# Exploring a minibinder for a DUF2262 protein

The target is a DUF2262 domain-containing protein from Gammaproteobacteria, possibly just one domain of it. Its binding site lies mostly on strands and nearby loops, where tryptophans and other nonpolar side chains sit among many acidic ones.

Target sequence: MRLIFDEQEDDWWTCTEHFIKERNETIRLTFTSEEQPSESYINKVLDKLKDIDQLALQAATEILGNYSYEHYKGLGVPEEKLEKEETPEAIFKRAELISIWFMSEECDEFELSFELPWDEYHSYDVEFENNKPLCCAVNG

The starting binder, 68 residues long: SRKYLELTDEDLESLREMKRYYVETGIDPHMVNTYGRLVEQLEVLRSGGEMKERHRLILERNVRALRK

All structures and binding effects described here are predictions, and none has been measured. Each mutant is compared with the baseline, the best design so far, and its changes carry forward only if it ranks higher. Changes are always in the binder.

## Methionine 31 to histidine

Met31, in the binder's second helix, rests against target Asn139. Can histidine take its place?

The mutant ranks far lower, with no reliable bound structure. A rigid, polar ring may fit poorly where flexible methionine lies.

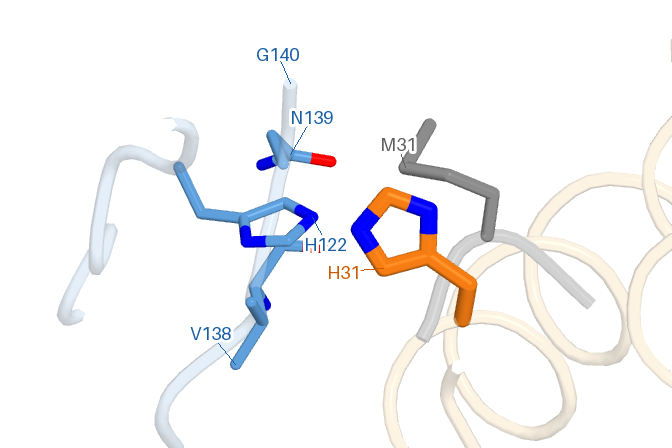
Methionine 31 (gray, old) to histidine (orange, new), with target His122, Val138, Asn139 and Gly140 in blue. Dashes in these pictures mark polar contacts in a single prediction; the description keeps to bonds found in a majority of the models.

## Aspartate 28 to glycine and histidine 30 to serine

The binder's loop residue Asp28 hydrogen-bonds to target His122, and its second-helix His30 touches target Val138. What happens when both shrink?

Predicted binding is reduced. Ser30 still touches Val138 and hydrogen-bonds to target Asn66, but Gly28 makes no lasting contact. Losing the His122 bond may matter, though neither change is tested alone.

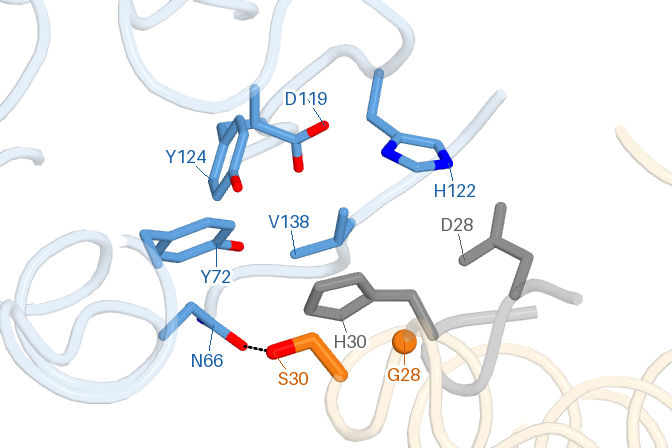
Aspartate 28 to glycine and histidine 30 to serine, with target residues including Asn66, His122 and Val138.

## Histidine 30 to phenylalanine and arginine 54 to glutamate

Binder His30 touches target Val138, while Arg54, in the third helix, lies against target Met103 and forms salt bridges with Glu109 and Glu127. How do phenylalanine and glutamate fare?

This pair scores far below the baseline and cannot be placed with confidence. Repulsion between Glu54 and the target's glutamates is a likely cause, but Phe30 may contribute.

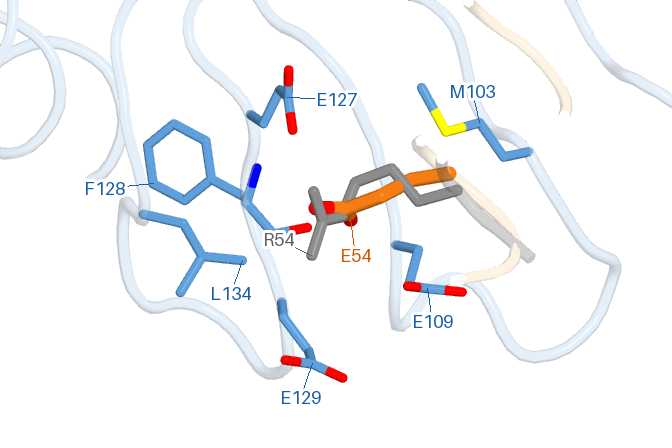
Arginine 54 to glutamate, overlaid on the baseline pose, with target residues including Met103, Glu109 and Glu127.

## Serine 1 to methionine

Ser1, at the binder's tip, only grazes target Glu34. Does a longer side chain make a difference?

Predicted binding is essentially unchanged. Methionine makes the same faint contact, and serine stays.

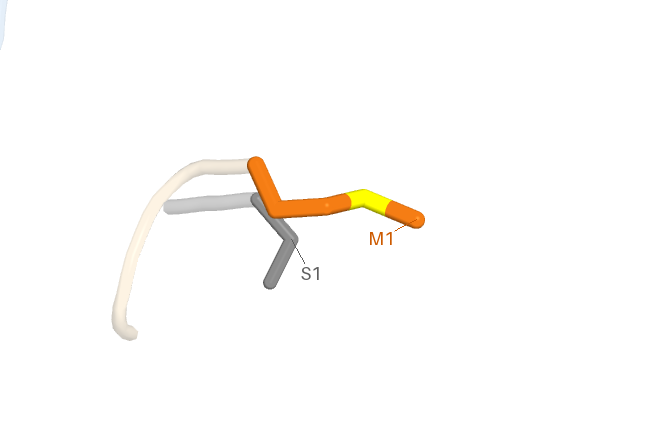
Serine 1 to methionine, with no target residue near enough to draw.

## Methionine 31 to glutamine

Glutamine is about as long as methionine, but polar. Can it replace binder Met31 against target Asn139?

The mutant is predicted to bind worse. Gln31 merely brushes Asn139 and its neighbors. Together with the histidine result, this suggests that the position prefers nonpolar packing.

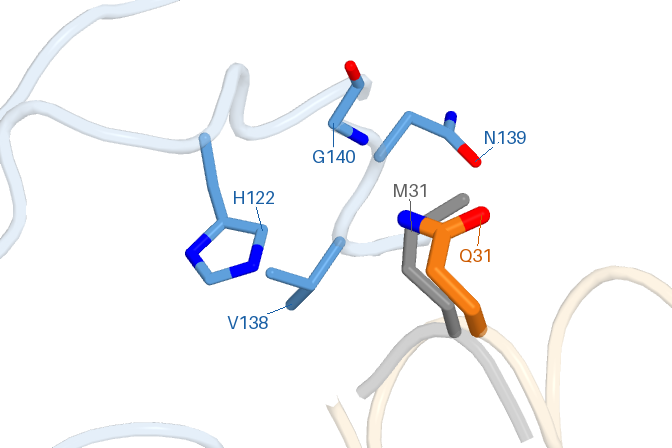
Methionine 31 to glutamine, with target His122, Val138, Asn139 and Gly140.

## Isoleucine 58 to arginine

Ile58, in the binder's third helix, sits against target Trp101, Met103 and Glu127. Would a positive charge suit this spot?

The change is predicted to be very harmful, and no dependable complex emerges. Despite the nearby glutamate, arginine is probably too long and polar for this largely nonpolar patch.

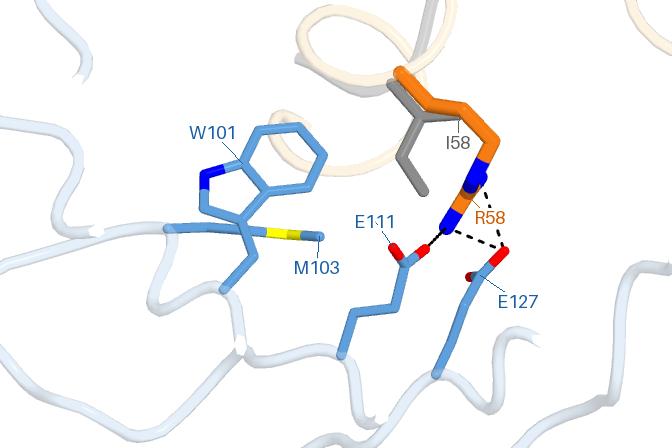
Isoleucine 58 to arginine, with target Trp101, Met103, Glu111 and Glu127.

## Arginine 61 to leucine

Arg61, also in the third helix, touches target Trp12 and Trp101 and pairs with Glu111. What does leucine do beside these tryptophans?

Predicted binding is sharply reduced, leaving the binder's placement uncertain. Leucine offers nonpolar surface but lacks the reach and charge that this position seems to need.

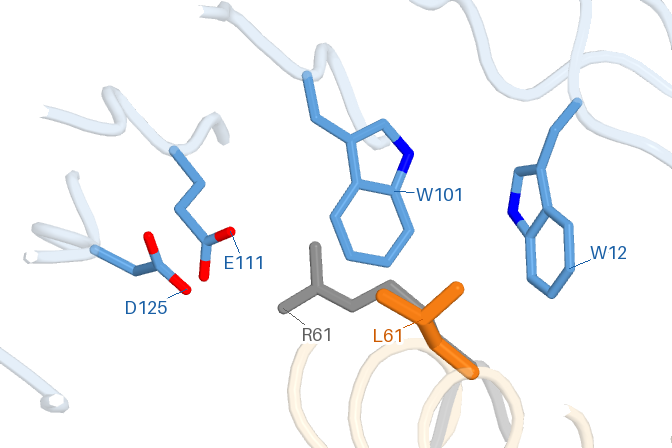
Arginine 61 to leucine, with target Trp12, Trp101, Glu111 and Asp125.

## Lysine 3 to arginine

Lys3, in the binder's opening loop, makes a backbone hydrogen bond to target Glu34. Does the choice of basic residue matter?

The change is predicted to be harmless, but brings no gain and is not kept. The same bond persists, presumably because it uses the backbone.

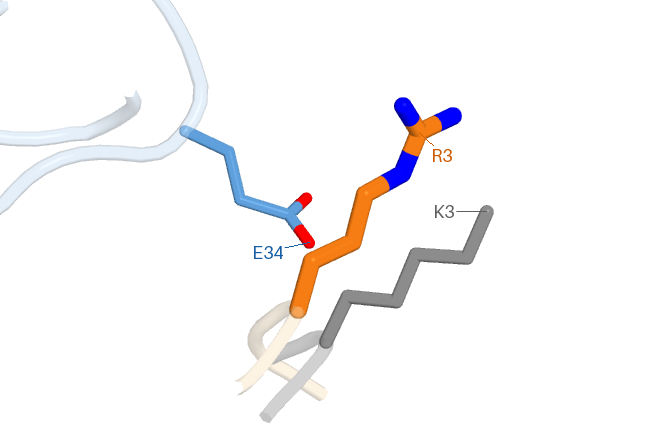
Lysine 3 to arginine, with target Glu34.

## Glutamate 60 to leucine

Glu60, in the binder's third helix, has no consistent contact with the target. What follows from making it nonpolar?

Predicted binding is improved, and this mutant becomes the baseline. Leu60 lies against target Trp12, while binder Arg61 leaves that ring and binder Tyr4 gains hydrogen bonding to target Asp11. Covering the tryptophan probably helps, as may removing a negative charge near an acidic surface.

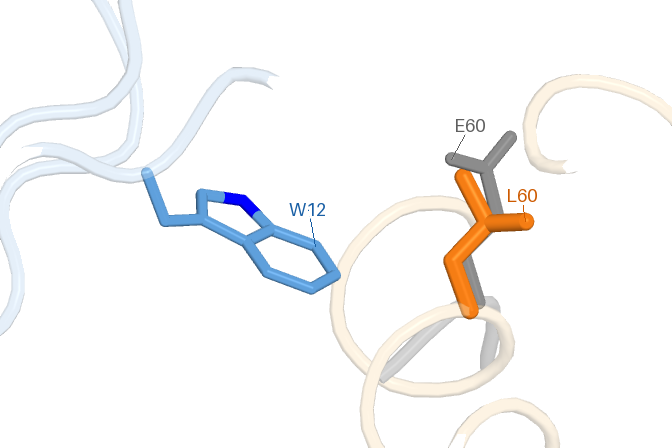
Glutamate 60 to leucine, with target Trp12.

## Arginine 61 to proline

Binder Arg61 now rests on target Trp101 and forms salt bridges with Glu111 and Asp125. Is proline tolerated here?

The mutant scores far below the baseline, without a trustworthy bound arrangement. Like leucine, proline cannot form the salt bridges, and it may also distort the helix.

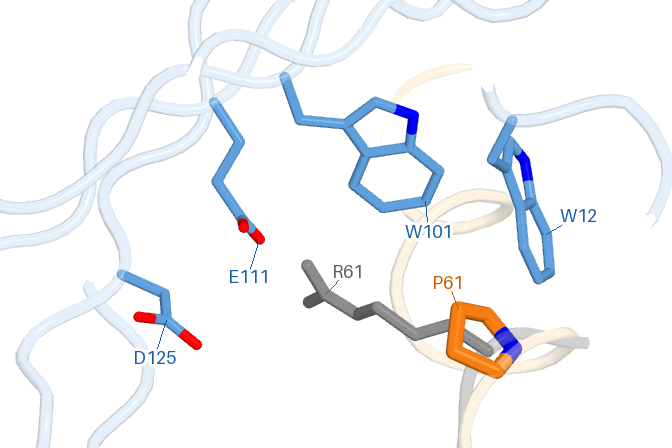
Arginine 61 to proline, overlaid on the baseline pose, with target Trp12, Trp101, Glu111 and Asp125.

## Isoleucine 58 to alanine

Binder Ile58 still meets target Trp101, Met103 and Glu127. Is a small nonpolar side chain enough?

Alanine is predicted to bind much worse, and no clear binding mode is found. It probably leaves a gap, so the two substitutions here suggest that both size and nonpolar character count.

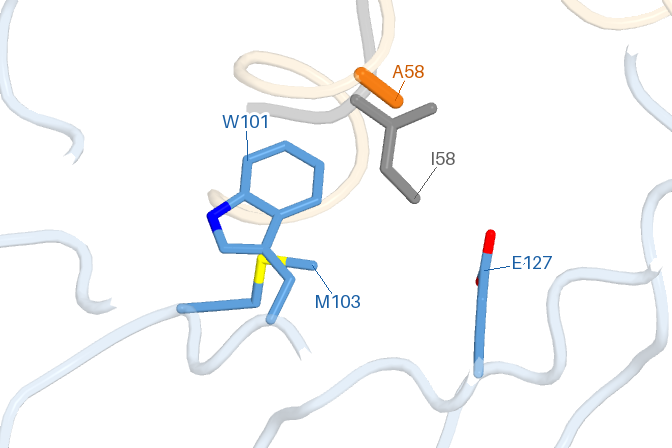
Isoleucine 58 to alanine, with target Trp101, Met103 and Glu127.

## Arginine 64 to aspartate

Arg64, late in the binder's third helix, touches target Trp12 and pairs with Glu9. What does reversing its charge do?

The mutant ranks lower. Asp64 sits close to target Glu9 and Asp10, so repulsion likely replaces attraction.

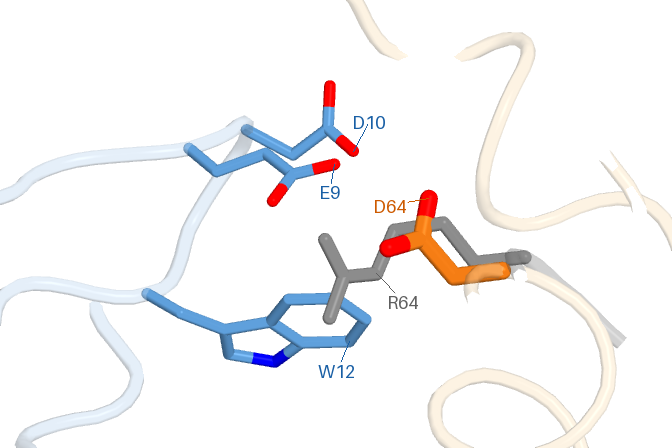
Arginine 64 to aspartate, with target Glu9, Asp10 and Trp12.

## Methionine 31 to glutamine and lysine 68 to aspartate

Binder Met31 contacts target Asn139, and the binder's last residue, Lys68, just reaches target Glu9. How do these changes work together?

They are predicted to be harmful. Gln31 stays against Asn139, while Asp68 has no stable partner. Glutamine alone ranks lower on the earlier baseline, so it could explain this result, and the aspartate's share is unclear.

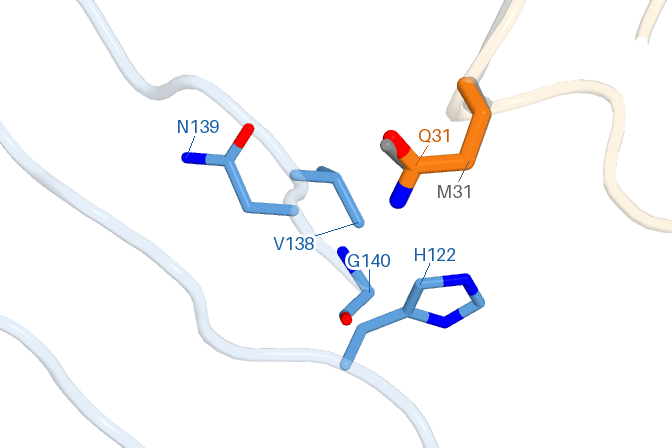
Methionine 31 to glutamine, with target His122, Val138, Asn139 and Gly140.

## Leucine 57 to threonine

Leu57, in the binder's third helix, lies against target Thr32, Trp101 and Met103. How does a smaller, partly polar residue compare?

It scores above the baseline and is carried forward. Thr57 keeps Trp101 and Met103 and touches target Trp12 instead of Thr32. Elsewhere, binder His30 gains a hydrogen bond to target Tyr72, while binder Ile58 loses Trp101 and binder Arg61 loses target Asp125. The smaller residue may let the helix settle differently, but these mixed shifts do not clearly explain the gain.

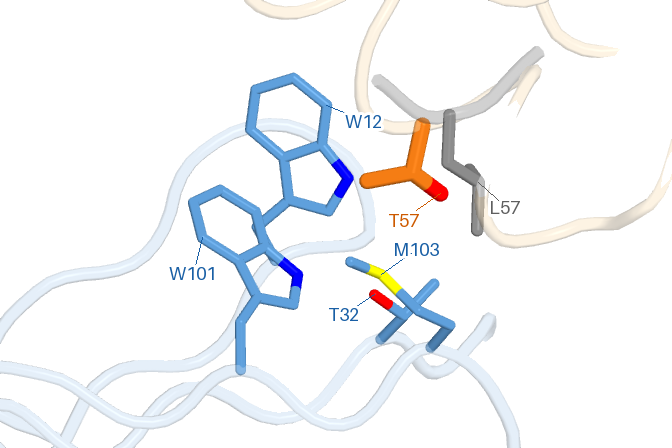
Leucine 57 to threonine, with target Trp12, Thr32, Trp101 and Met103.

## Arginine 64 to phenylalanine

Binder Arg64 now pairs with target Glu9 and Asp10 while touching Trp12. Could an aromatic ring serve instead?

Predicted binding is greatly reduced, and the complex is no longer well defined. Both replacements at this position remove a positive charge that appears important. Why phenylalanine costs more than aspartate is unclear, though its bulk may contribute.

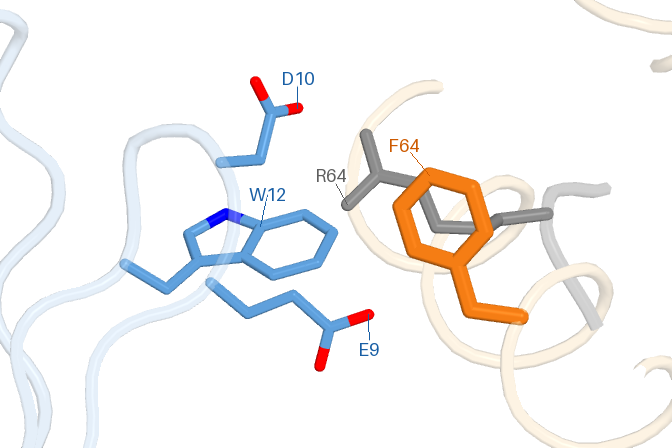
Arginine 64 to phenylalanine, with target Glu9, Asp10 and Trp12.

## Methionine 18 to lysine

Met18, in the binder's first helix, makes no regular contact with the target. Does adding positive charge here matter?

Predicted binding is about unchanged, so methionine stays. Lys18 finds no partner either, and a new salt bridge from binder Arg56 to target Asp11 brings no evident benefit.

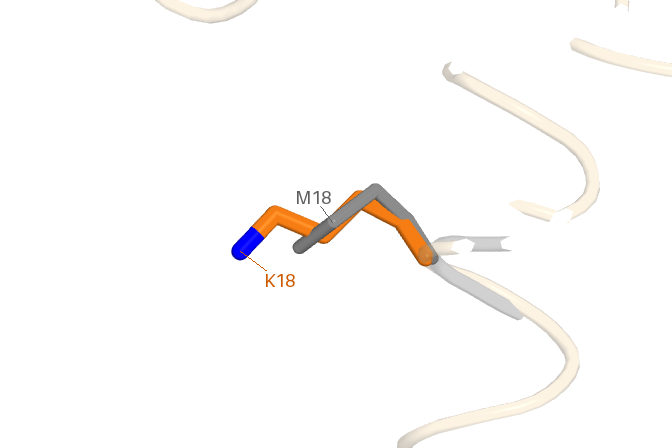
Methionine 18 to lysine, with no target residue near enough to draw.

## Glutamine 41 to arginine and leucine 66 to isoleucine

Neither Gln41, in the binder's second helix, nor Leu66, in its third, steadily touches the target. What comes of changing both?

The mutant ranks higher, and both changes join the baseline. Arg41 forms a salt bridge with target Glu127, while Ile66 remains out of contact. The bridge is the likelier explanation, although this pair does not separate the effects.

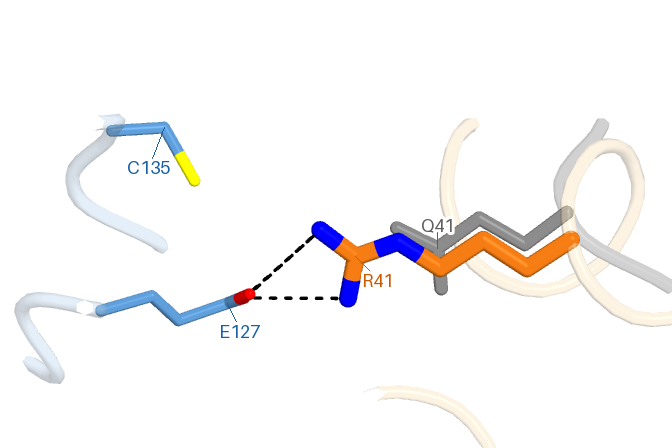
Glutamine 41 to arginine, with target Glu127 and Cys135.

## Arginine 54 to histidine

Binder Arg54 touches target Met103, pairs with Glu109 and Glu127, and makes a backbone hydrogen bond to Glu109. Can histidine fill this role?

The mutant is predicted to bind far worse, with no convincing placement. Histidine is shorter and mostly uncharged, so it probably cannot hold the glutamates. This fits the earlier mutant containing Glu54.

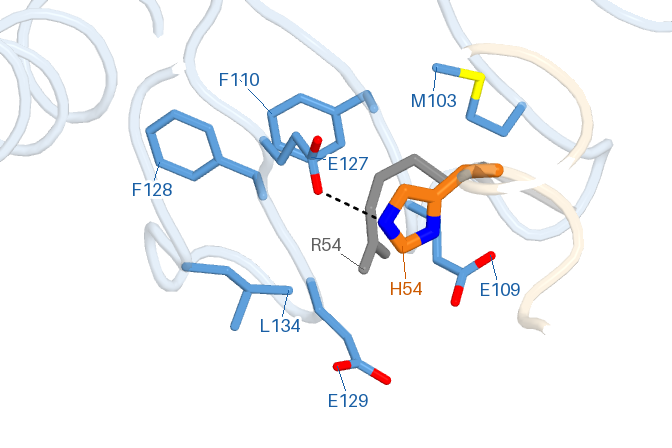
Arginine 54 to histidine, with target residues including Met103, Glu109 and Glu127.

## Arginine 41 to histidine

Binder Arg41 pairs with target Glu127. What happens if it becomes histidine while Ile66 stays?

This mutant scores below the baseline. His41, like the original glutamine, has no lasting target contact, which supports the idea that arginine's reach and charge are useful here.

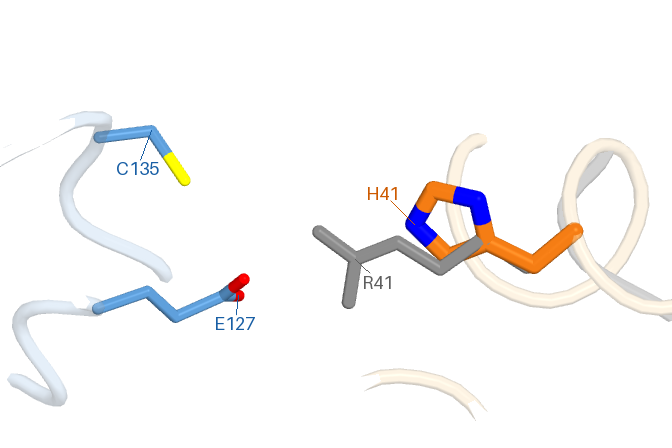
Arginine 41 to histidine, with target Glu127 and Cys135.

## The final design and what the target wants

The best design combines glutamate 60 to leucine, leucine 57 to threonine, glutamine 41 to arginine and leucine 66 to isoleucine. It ranks far higher than the start, and its interface is predicted with confidence.

Final sequence: SRKYLELTDEDLESLREMKRYYVETGIDPHMVNTYGRLVERLEVLRSGGEMKERHRTILLRNVRAIRK

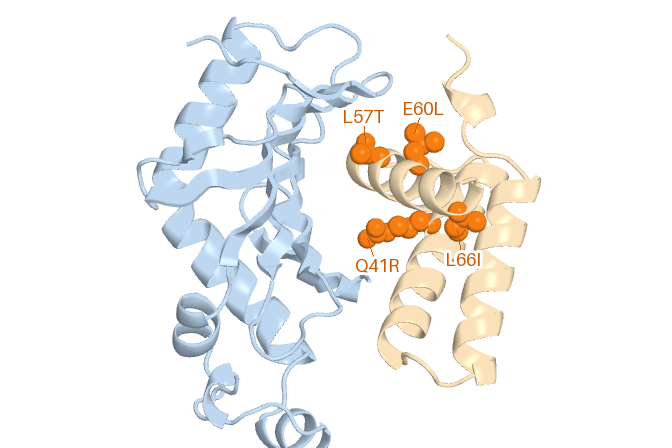
The whole final complex, with the target pale blue, the binder pale orange and side chains that differ from the start as orange spheres.

The predictions favor a binder whose third helix covers the target's Trp12, Trp101 and Met103, with long, positive side chains reaching the surrounding acids. Binder Arg54 pairs with target Glu109 and Glu127, Arg61 with target Glu111, and Arg64 with target Glu9 and Asp10. From the second helix, Arg41 also reaches Glu127. Placement seems to matter, since extra charge at binder position 18 adds nothing.

Among these arginines, the predictions favor medium-sized nonpolar residues at binder positions 58 and 60, namely isoleucine and leucine, and threonine over leucine at 57. At the target's Asn139, they prefer flexible, nonpolar methionine at binder position 31. Keeping binder Asp28 and His30 is also favored, though the evidence comes only from paired changes.

They argue against replacing the interface arginines with acidic or uncharged residues, shrinking or charging position 58, and making position 31 polar. Even beside a tryptophan, nonpolar surface is predicted to help where it adds a contact, as at 60, and to harm where it displaces a salt bridge, as at 61 and 64.